# Designing a nanobody against a GIY-YIG domain-containing protein

The target is a GIY-YIG domain-containing protein from Planctomycetota.

Target sequence: MKAELQKIIADFVKVAKLAEIKIELEDISIEFLNCPHTPPVDIPKGKIAVYAFFYNQNCLKVGQFGKKSKARYTSQHYNPNSSKSNLAKNILKHQNILSLSGLNNHNISEWIKTNTDRVNILIDTDFGKLVISLMEAFLHCRFDPVFDGSSVNNRC

Starting nanobody, numbered sequentially along the chain: QVQLQESGGGLVQPGGSLRLSCAASGDNFGRYKVGWYRQAPGHQRELVAVKLNRGLTTYTESVKGRFTISRDNARKMVYLQMNSLKPEDTAVYYCNAFRFIDDDDDSVLVPYWGQGTQVTVSS

Predicted complex (target, then binder):
Amino acid sequence: MKAELQKIIADFVKVAKLAEIKIELEDISIEFLNCPHTPPVDIPKGKIAVYAFFYNQNCLKVGQFGKKSKARYTSQHYNPNSSKSNLAKNILKHQNILSLSGLNNHNISEWIKTNTDRVNILIDTDFGKLVISLMEAFLHCRFDPVFDGSSVNNRC
Amino acid sequence: QVQLQESGGGLVQPGGSLRLSCAASGDNFGRYKVGWYRQAPGHQRELVAVKLNRGLTTYTESVKGRFTISRDNARKMVYLQMNSLKPEDTAVYYCNAFRFIDDDDDSVLVPYWGQGTQVTVSS
Repeated sequence: MKAELQKIIADFVKVAKLAEIKIELEDISIEFLNCPHTPPVDIPKGKIAVYAFFYNQNCLKVGQFGKKSKARYTSQHYNPNSSKSNLAKNILKHQNILSLSGLNNHNISEWIKTNTDRVNILIDTDFGKLVISLMEAFLHCRFDPVFDGSSVNNRC
Repeated sequence: QVQLQESGGGLVQPGGSLRLSCAASGDNFGRYKVGWYRQAPGHQRELVAVKLNRGLTTYTESVKGRFTISRDNARKMVYLQMNSLKPEDTAVYYCNAFRFIDDDDDSVLVPYWGQGTQVTVSS
């Protein structure tokens, strides 16, 4: 997974350069949270991120931390009642297609921590919203997440 | 919108094999996740197999190792190879295509179904 992700990030840098964005591979930090993991307490100061959750080497969800509340980065995906749409709710609603059973509001947070890997891909806030949005779109295409493939036009 | 039409059902002896086909029509077939469900008389429709992203494939326990779901995006086809068939596999088999719509408020599963094809396993 690490070597494959490094190649994907290098490919993003190539795409960004075609868009005349001044970003290099050394500007992109990757944090691996292999299961069992503790959710991030905070995003590092001055950083923005794209993050992804993996189960059995398949991407379930891709998310972005930008100018919105940090709660989405640190907690909402682990707590089904924290927002209208999050990873916990999606797993609970659709656990049969993942070959899962017995998951409920009380055990889903611990299940995510112990059974999913998470990666956080960080750049300086100074790169701005357009760059992080381009990175998120690129990673959606490359990771092809189960739950984020909602629109007919989302697949690359 | 996608339309689905199954074929390949029929009568087969126990231990035999069948290959179900599902022809899809409509735009953007490659965007949909695909699956097979079945319904026996007096029972609820149940999941048989679902092909999700990047080779993530789910099978109900009773068919693992015997059934294989596959797809051909160029021909807009979904297949179910059924080997070592048993009388309890007798059912109407439905092709399924679906996608999640990521609404700001909810992630909604939108399914499309075929008409079904009968598989009967008896001596």

All structures and binding effects here are computed predictions, and none comes from an experiment.

## CDR3 and its neighbouring loops

The first design changes the binder's Ile101 to Val in CDR3. The starting nanobody cannot be placed reliably on the target, so its contacts are unknown. The substitution is predicted to be neutral. Removing one carbon leaves the placement unresolved, and the start remains the best design so far.

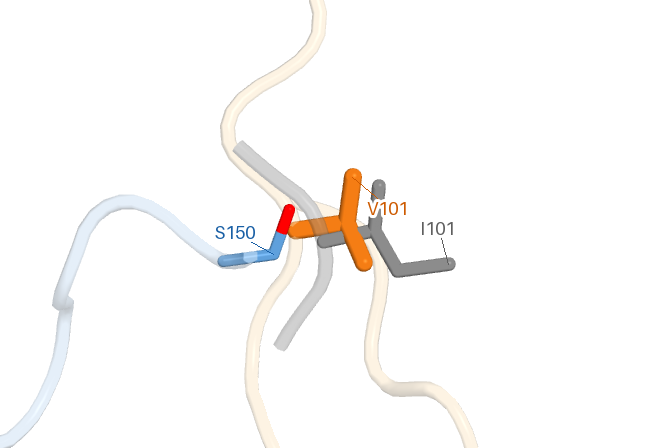
Ile101 to Val near target Ser150, with the old side chain in gray, the new one in orange and the target in blue. Here and below, any dashes link polar atoms that lie close in one sampled model; a bond that most other predictions lack is treated as absent in the text.

Changing Phe98 to Gln, at the base of CDR3, is predicted to weaken binding. There is still no dependable pose, but a polar amide may be a poor replacement for the ring's hydrophobic bulk.

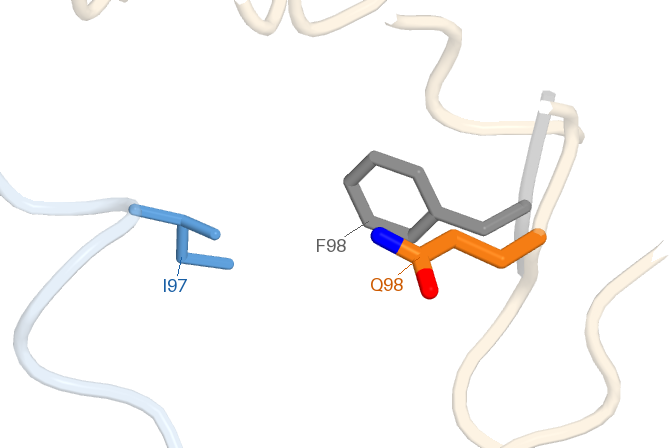
Phe98 to Gln, with target Ile97.

Asp102 to Asn and Asp105 to Leu together remove two negative charges from CDR3. The predicted effect is neutral, and the binder's position stays uncertain.

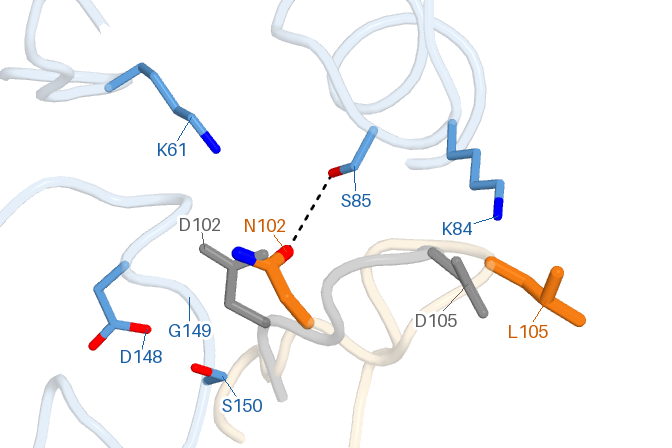
Asp102 to Asn and Asp105 to Leu, with target Lys61, Lys84 and Asp148.

The next design pairs Asn53 to Tyr in CDR2 with Ile101 to Leu. It is predicted to be deleterious. No trustworthy contacts show which substitution is responsible.

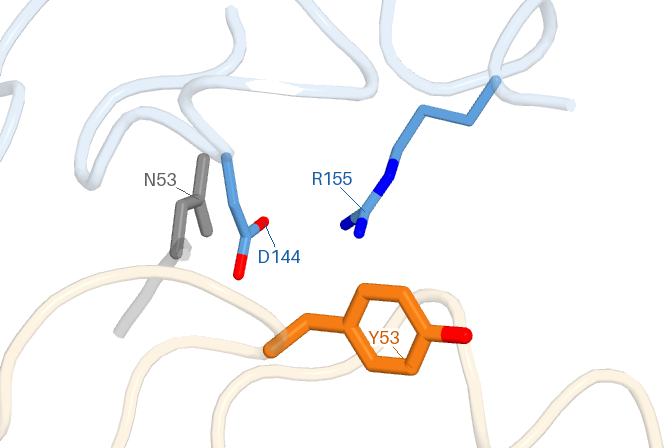
Asn53 to Tyr near target Asp144 and Arg155, with the old binder laid onto the new pose.

Ser107 to Asn, in CDR3, is predicted to be neutral. Asn107 makes a backbone hydrogen bond to target Ser85 and rests against target Asn90, but these contacts bring no clear advantage, and the substitution is not kept.

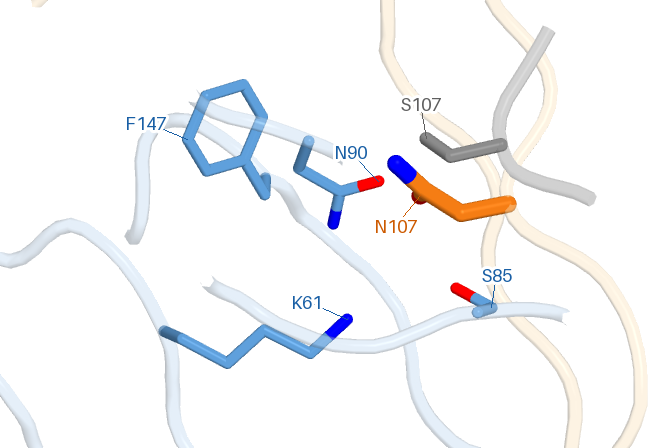
Ser107 to Asn, with target Ser85 and Asn90.

Lys33 to Pro in CDR1 comes with Asn53 to Gly in CDR2. The pair is predicted to weaken binding and yields no reliable pose. Proline restricts a backbone and glycine loosens it, so either could disturb loop shape.

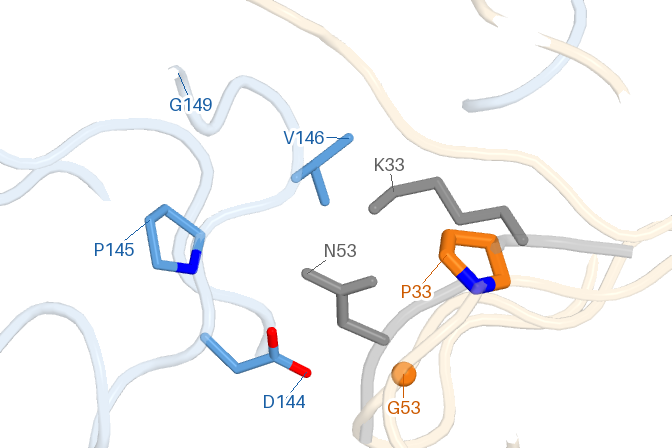
Lys33 to Pro and Asn53 to Gly, with target Asp144, Pro145 and Val146.

For Phe98 to Lys with Asp102 to Ile, both in CDR3, the predicted effect is negative. The placement remains unclear, though losing the ring may again contribute.

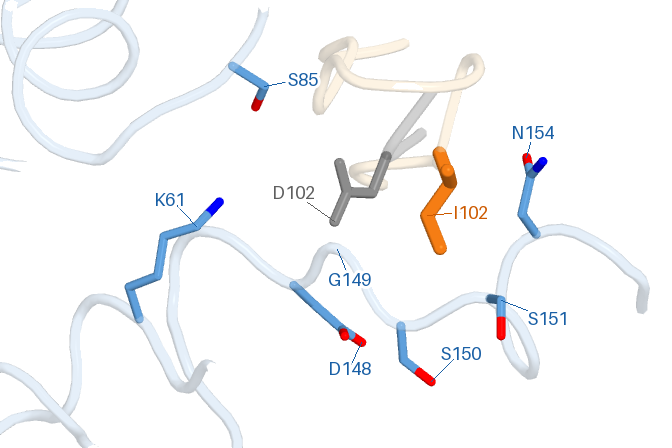
Asp102 to Ile, with target Lys61, Ser85 and Gly149.

Combining Thr58 to Val in CDR2 with Phe98 to Val is predicted to be deleterious. A hydroxyl and a ring disappear together, and their effects cannot be separated.

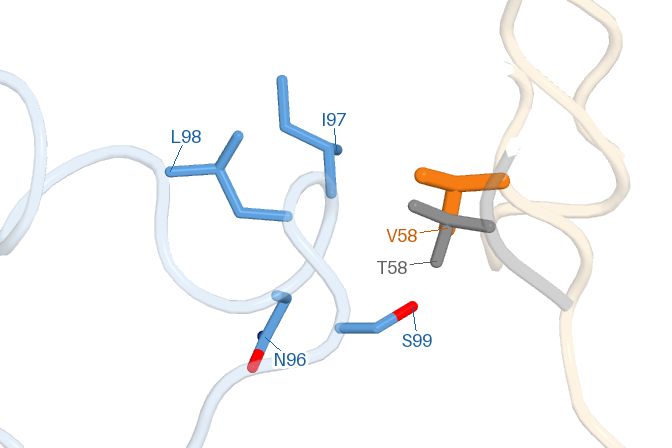
Thr58 to Val, with target Ile97, Leu98 and Ser99.

Arg54 to Thr in CDR2, together with Phe98 to Tyr, is predicted to weaken binding. Position 98 stays aromatic here, so the cost could lie in its added hydroxyl or in the missing arginine. No settled pose distinguishes them.

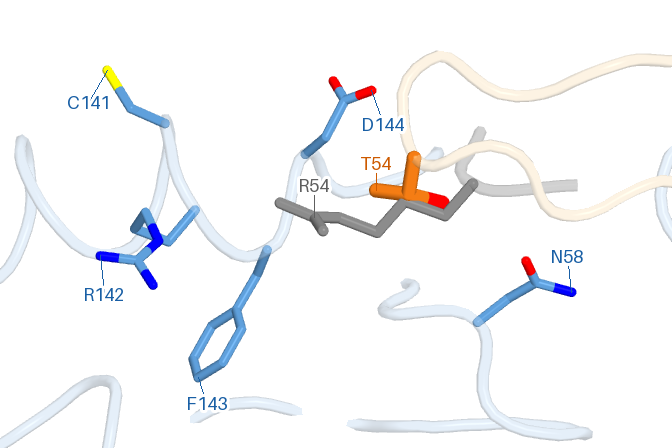
Arg54 to Thr, with target Cys141, Arg142 and Asp144.

## CDR1 and the stem of CDR3

Still on the starting sequence, Gly30 to Asn in CDR1 accompanies Phe100 to His in CDR3. The predicted effect is neutral, and the binder again has no well-defined position.

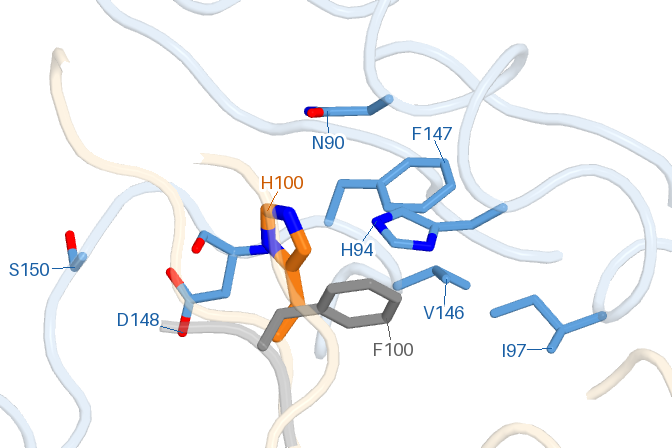
Phe100 to His, with target His94, Ile97 and Phe147.

Phe100 to Ile, made alone, is predicted to strengthen binding and gives the best design so far. The binder now adopts a defined pose. Ile100 nestles against target His94, Ile97 and Phe147, and its backbone hydrogen-bonds to that of target Asp148. A compact aliphatic side chain probably fits this largely hydrophobic patch better than a flat ring.

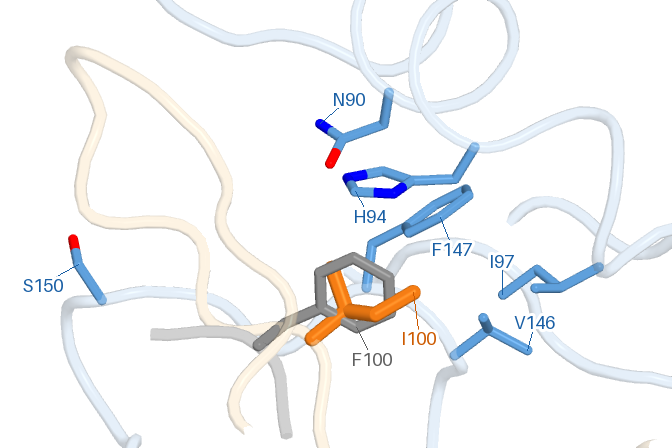
Phe100 to Ile, with target His94, Ile97 and Phe147.

## Polar contacts of CDR2 and CDR3

With Ile100 carried forward, the next design combines Thr58 to Val and Ser107 to Asn. The binder's Thr58 hydrogen-bonds to the backbone of target Ile97 and touches target Ser99. Ser107 hydrogen-bonds to target Asn90 and His94 and makes a backbone hydrogen bond to target Lys93.

The pair is predicted to weaken binding greatly, and the defined pose is lost. Valine lacks threonine's hydroxyl, and asparagine may be too long to reproduce serine's bonds. Ser107 to Asn is neutral in the starting sequence, but that need not hold once the serine has defined partners.

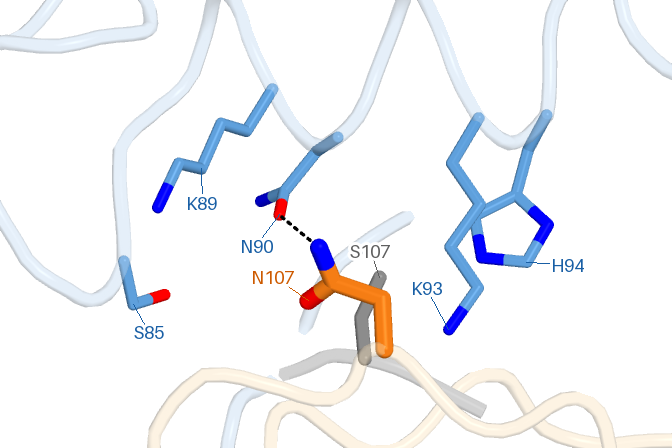
Ser107 to Asn, with target Asn90, Lys93 and His94.

Next come Gly55 to Thr in CDR2 and Asp103 to Pro in CDR3. Gly55 only grazes target Asn58, and Asp103 has no consistent partner. The predicted effect is positive, and both substitutions join the best design so far.

Thr55 hydrogen-bonds to target Asn58, while Pro103 makes no lasting contact. The binder's Lys33 gains packing against target Val146, and its Arg54 gains a salt bridge and a backbone hydrogen bond with target Asp144. CDR3 gives up backbone bonds to target Asp148 and Ser85 and a salt bridge to target Lys84. Better anchoring of CDR2 may outweigh these losses, although proline could also help by shaping CDR3.

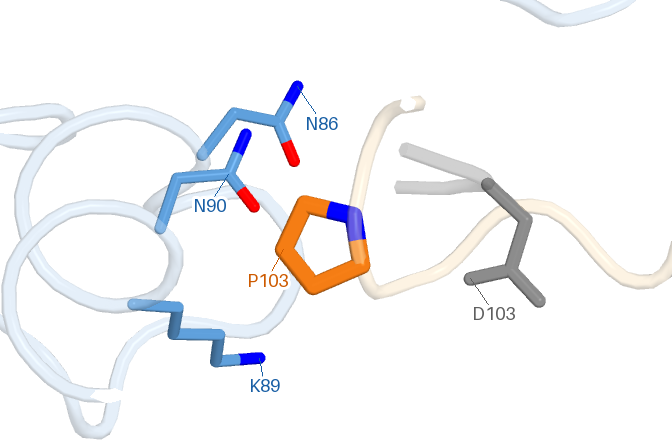
Asp103 to Pro near target Asn86, Lys89 and Asn90, with the old binder laid onto the new pose.

Another design changes Arg54 to Phe and, in CDR3, Arg99 to Gln. Besides engaging target Asp144, Arg54 hydrogen-bonds to the backbone of target Cys141 and Arg142. Arg99 bonds to the backbone of target Asn154. The pair is predicted to be neutral and is not kept.

Phe54 retains the packing and backbone bond with Asp144, and Gln99 lies against target Val152. CDR2 gains contacts with target Leu98 and Cys59, while CDR3 loses a backbone bond to target Asp148 and a salt bridge to target Lys61. Gains and losses may roughly cancel.

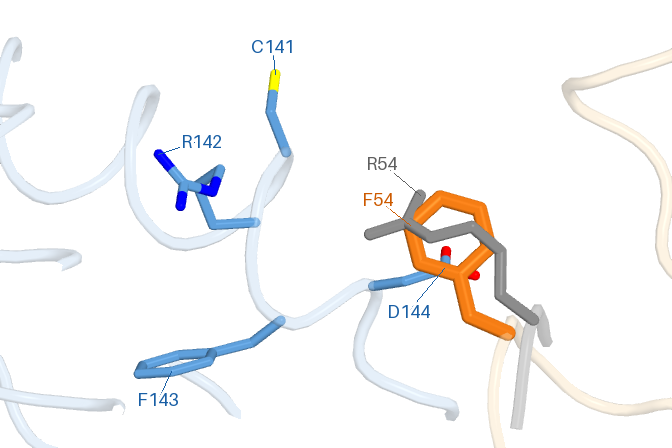
Arg54 to Phe, with target Cys141, Arg142, Phe143 and Asp144.

## Around target Asp144 and Ile97

Asn53 to Tyr is now paired with Phe98 to Tyr. The binder's Asn53 sits against target Asp144 and hydrogen-bonds to its backbone, while Phe98 lightly brushes target Ile97. The predicted effect is strongly negative, and the binder can no longer be placed reliably. Tyrosine may be too bulky for the close polar contact at position 53, but the extra hydroxyl at position 98 could also be responsible.

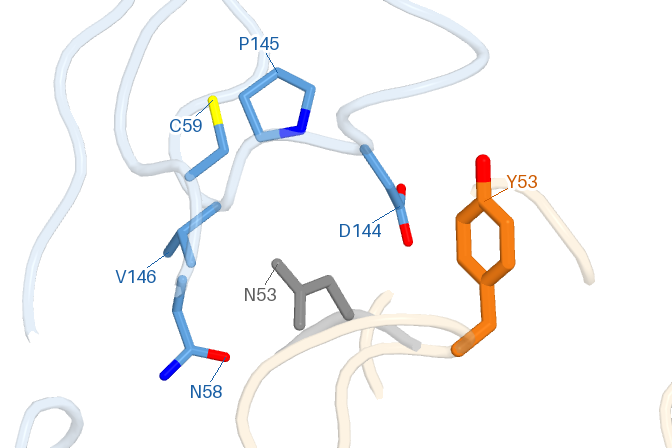
Asn53 to Tyr near target Cys59 and Asp144, with the variant laid onto the earlier design's pose.

The following design combines Phe98 to Tyr with Ile100 to Pro. Both original residues touch target Ile97, and Ile100 also meets target His94, Phe147 and Asp148. The design is predicted to be highly deleterious, with no dependable pose. Proline removes isoleucine's branched side chain and backbone NH and may bend the loop. Every design that replaces Phe98 fares worse, however, so proline cannot take the blame alone.

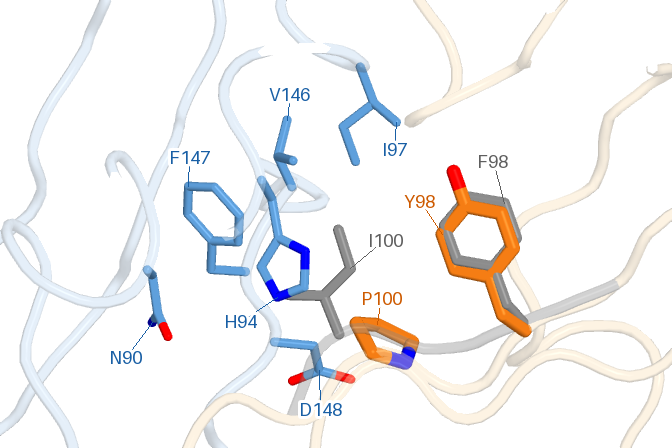
Phe98 to Tyr and Ile100 to Pro, with target His94, Ile97, Phe147 and Asp148.

## The rim of the interface and CDR2

Arg31 to Ser in CDR1 comes with Asp105 to Asn in CDR3. Arg31 makes only glancing contact with target Asn154 and Cys156, and Asp105 has no stable partner. The pair is predicted to be beneficial and is carried into the best design so far.

Ser31 has no persistent contact, while Asn105 leans on target Lys84. The binder's Leu52 and Thr58 gain packing against target Leu98, and Asn53 bonds to the backbone of target Cys59. Ile100 loses its backbone bond to target Asp148, and Asp102 its salt bridge to target Lys61. The same indirect shifts occur in the neutral Phe54 design, so they do not explain the gain by themselves.

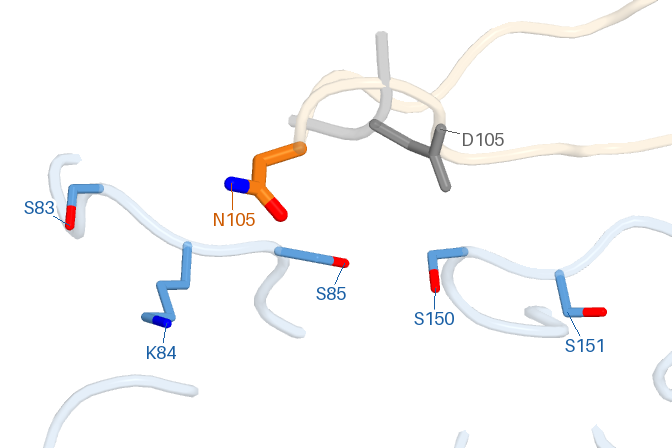
Asp105 to Asn, with target Ser83, Lys84 and Ser85.

Arg54 to Ile replaces the binder residue that engages target Cys141, Arg142 and Asp144. This single substitution is predicted to weaken binding sharply. Ile54 makes no sustained contact, and the binder's Lys33, Leu52 and Asn53 each lose an interaction, although CDR3 regains bonds to target Asp148 and Lys61.

Charge alone is an unlikely explanation, since phenylalanine is tolerated here, at least alongside Gln99. Arginine and phenylalanine both carry flat groups that can reach Asp144, whereas the shorter, beta-branched isoleucine probably cannot.

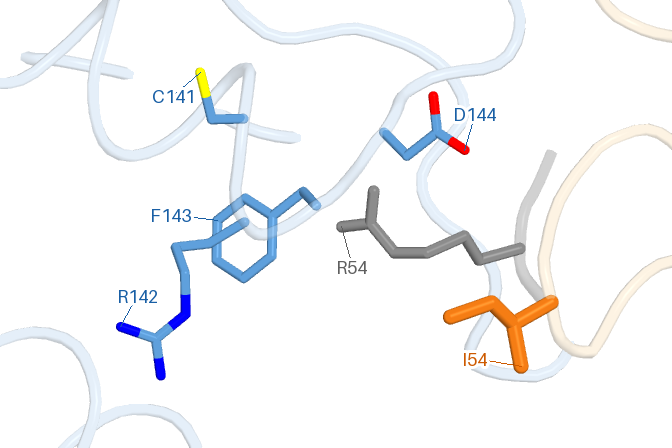
Arg54 to Ile, with target Cys141, Arg142, Phe143 and Asp144.

## The whole interface

The best design overall carries Arg31 to Ser, Gly55 to Thr, Phe100 to Ile, Asp103 to Pro and Asp105 to Asn. It is predicted to bind far better than the start, with moderate confidence in the modelled interface.

Final sequence: QVQLQESGGGLVQPGGSLRLSCAASGDNFGSYKVGWYRQAPGHQRELVAVKLNRTLTTYTESVKGRFTISRDNARKMVYLQMNSLKPEDTAVYYCNAFRIIDPDNDSVLVPYWGQGTQVTVSS

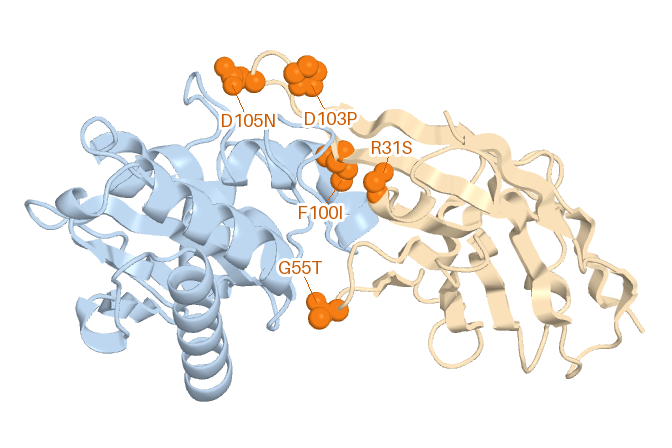
The final complex, with the target in pale blue, the binder in pale orange and side chains that differ from the start as orange spheres.

The predictions favor hydrophobic cover for target His94, Ile97, Leu98, Val146 and Phe147. The binder supplies it through Leu47, Leu52, Phe98 and Ile100, with Ile100 the only improvement isolated by a single substitution.

Around this patch they favor polar partners. In CDR2, Asn53 and Arg54 engage target Asp144 and nearby backbone, Thr55 bonds to target Asn58, and Thr58 bonds to the backbone of target Ile97. Lys33 in CDR1 bonds to the backbone of target Val146. In CDR3, Asp102, Asn105, Asp106 and Ser107 meet target Ser85, Lys84, Lys93 and His94, respectively.

The clearest substitutions to avoid are Arg54 to Ile and Phe98 to Gln. Paired substitutions also argue, less directly, against other replacements of Phe98, tyrosine or glycine at binder position 53, valine at 58 and proline at 100.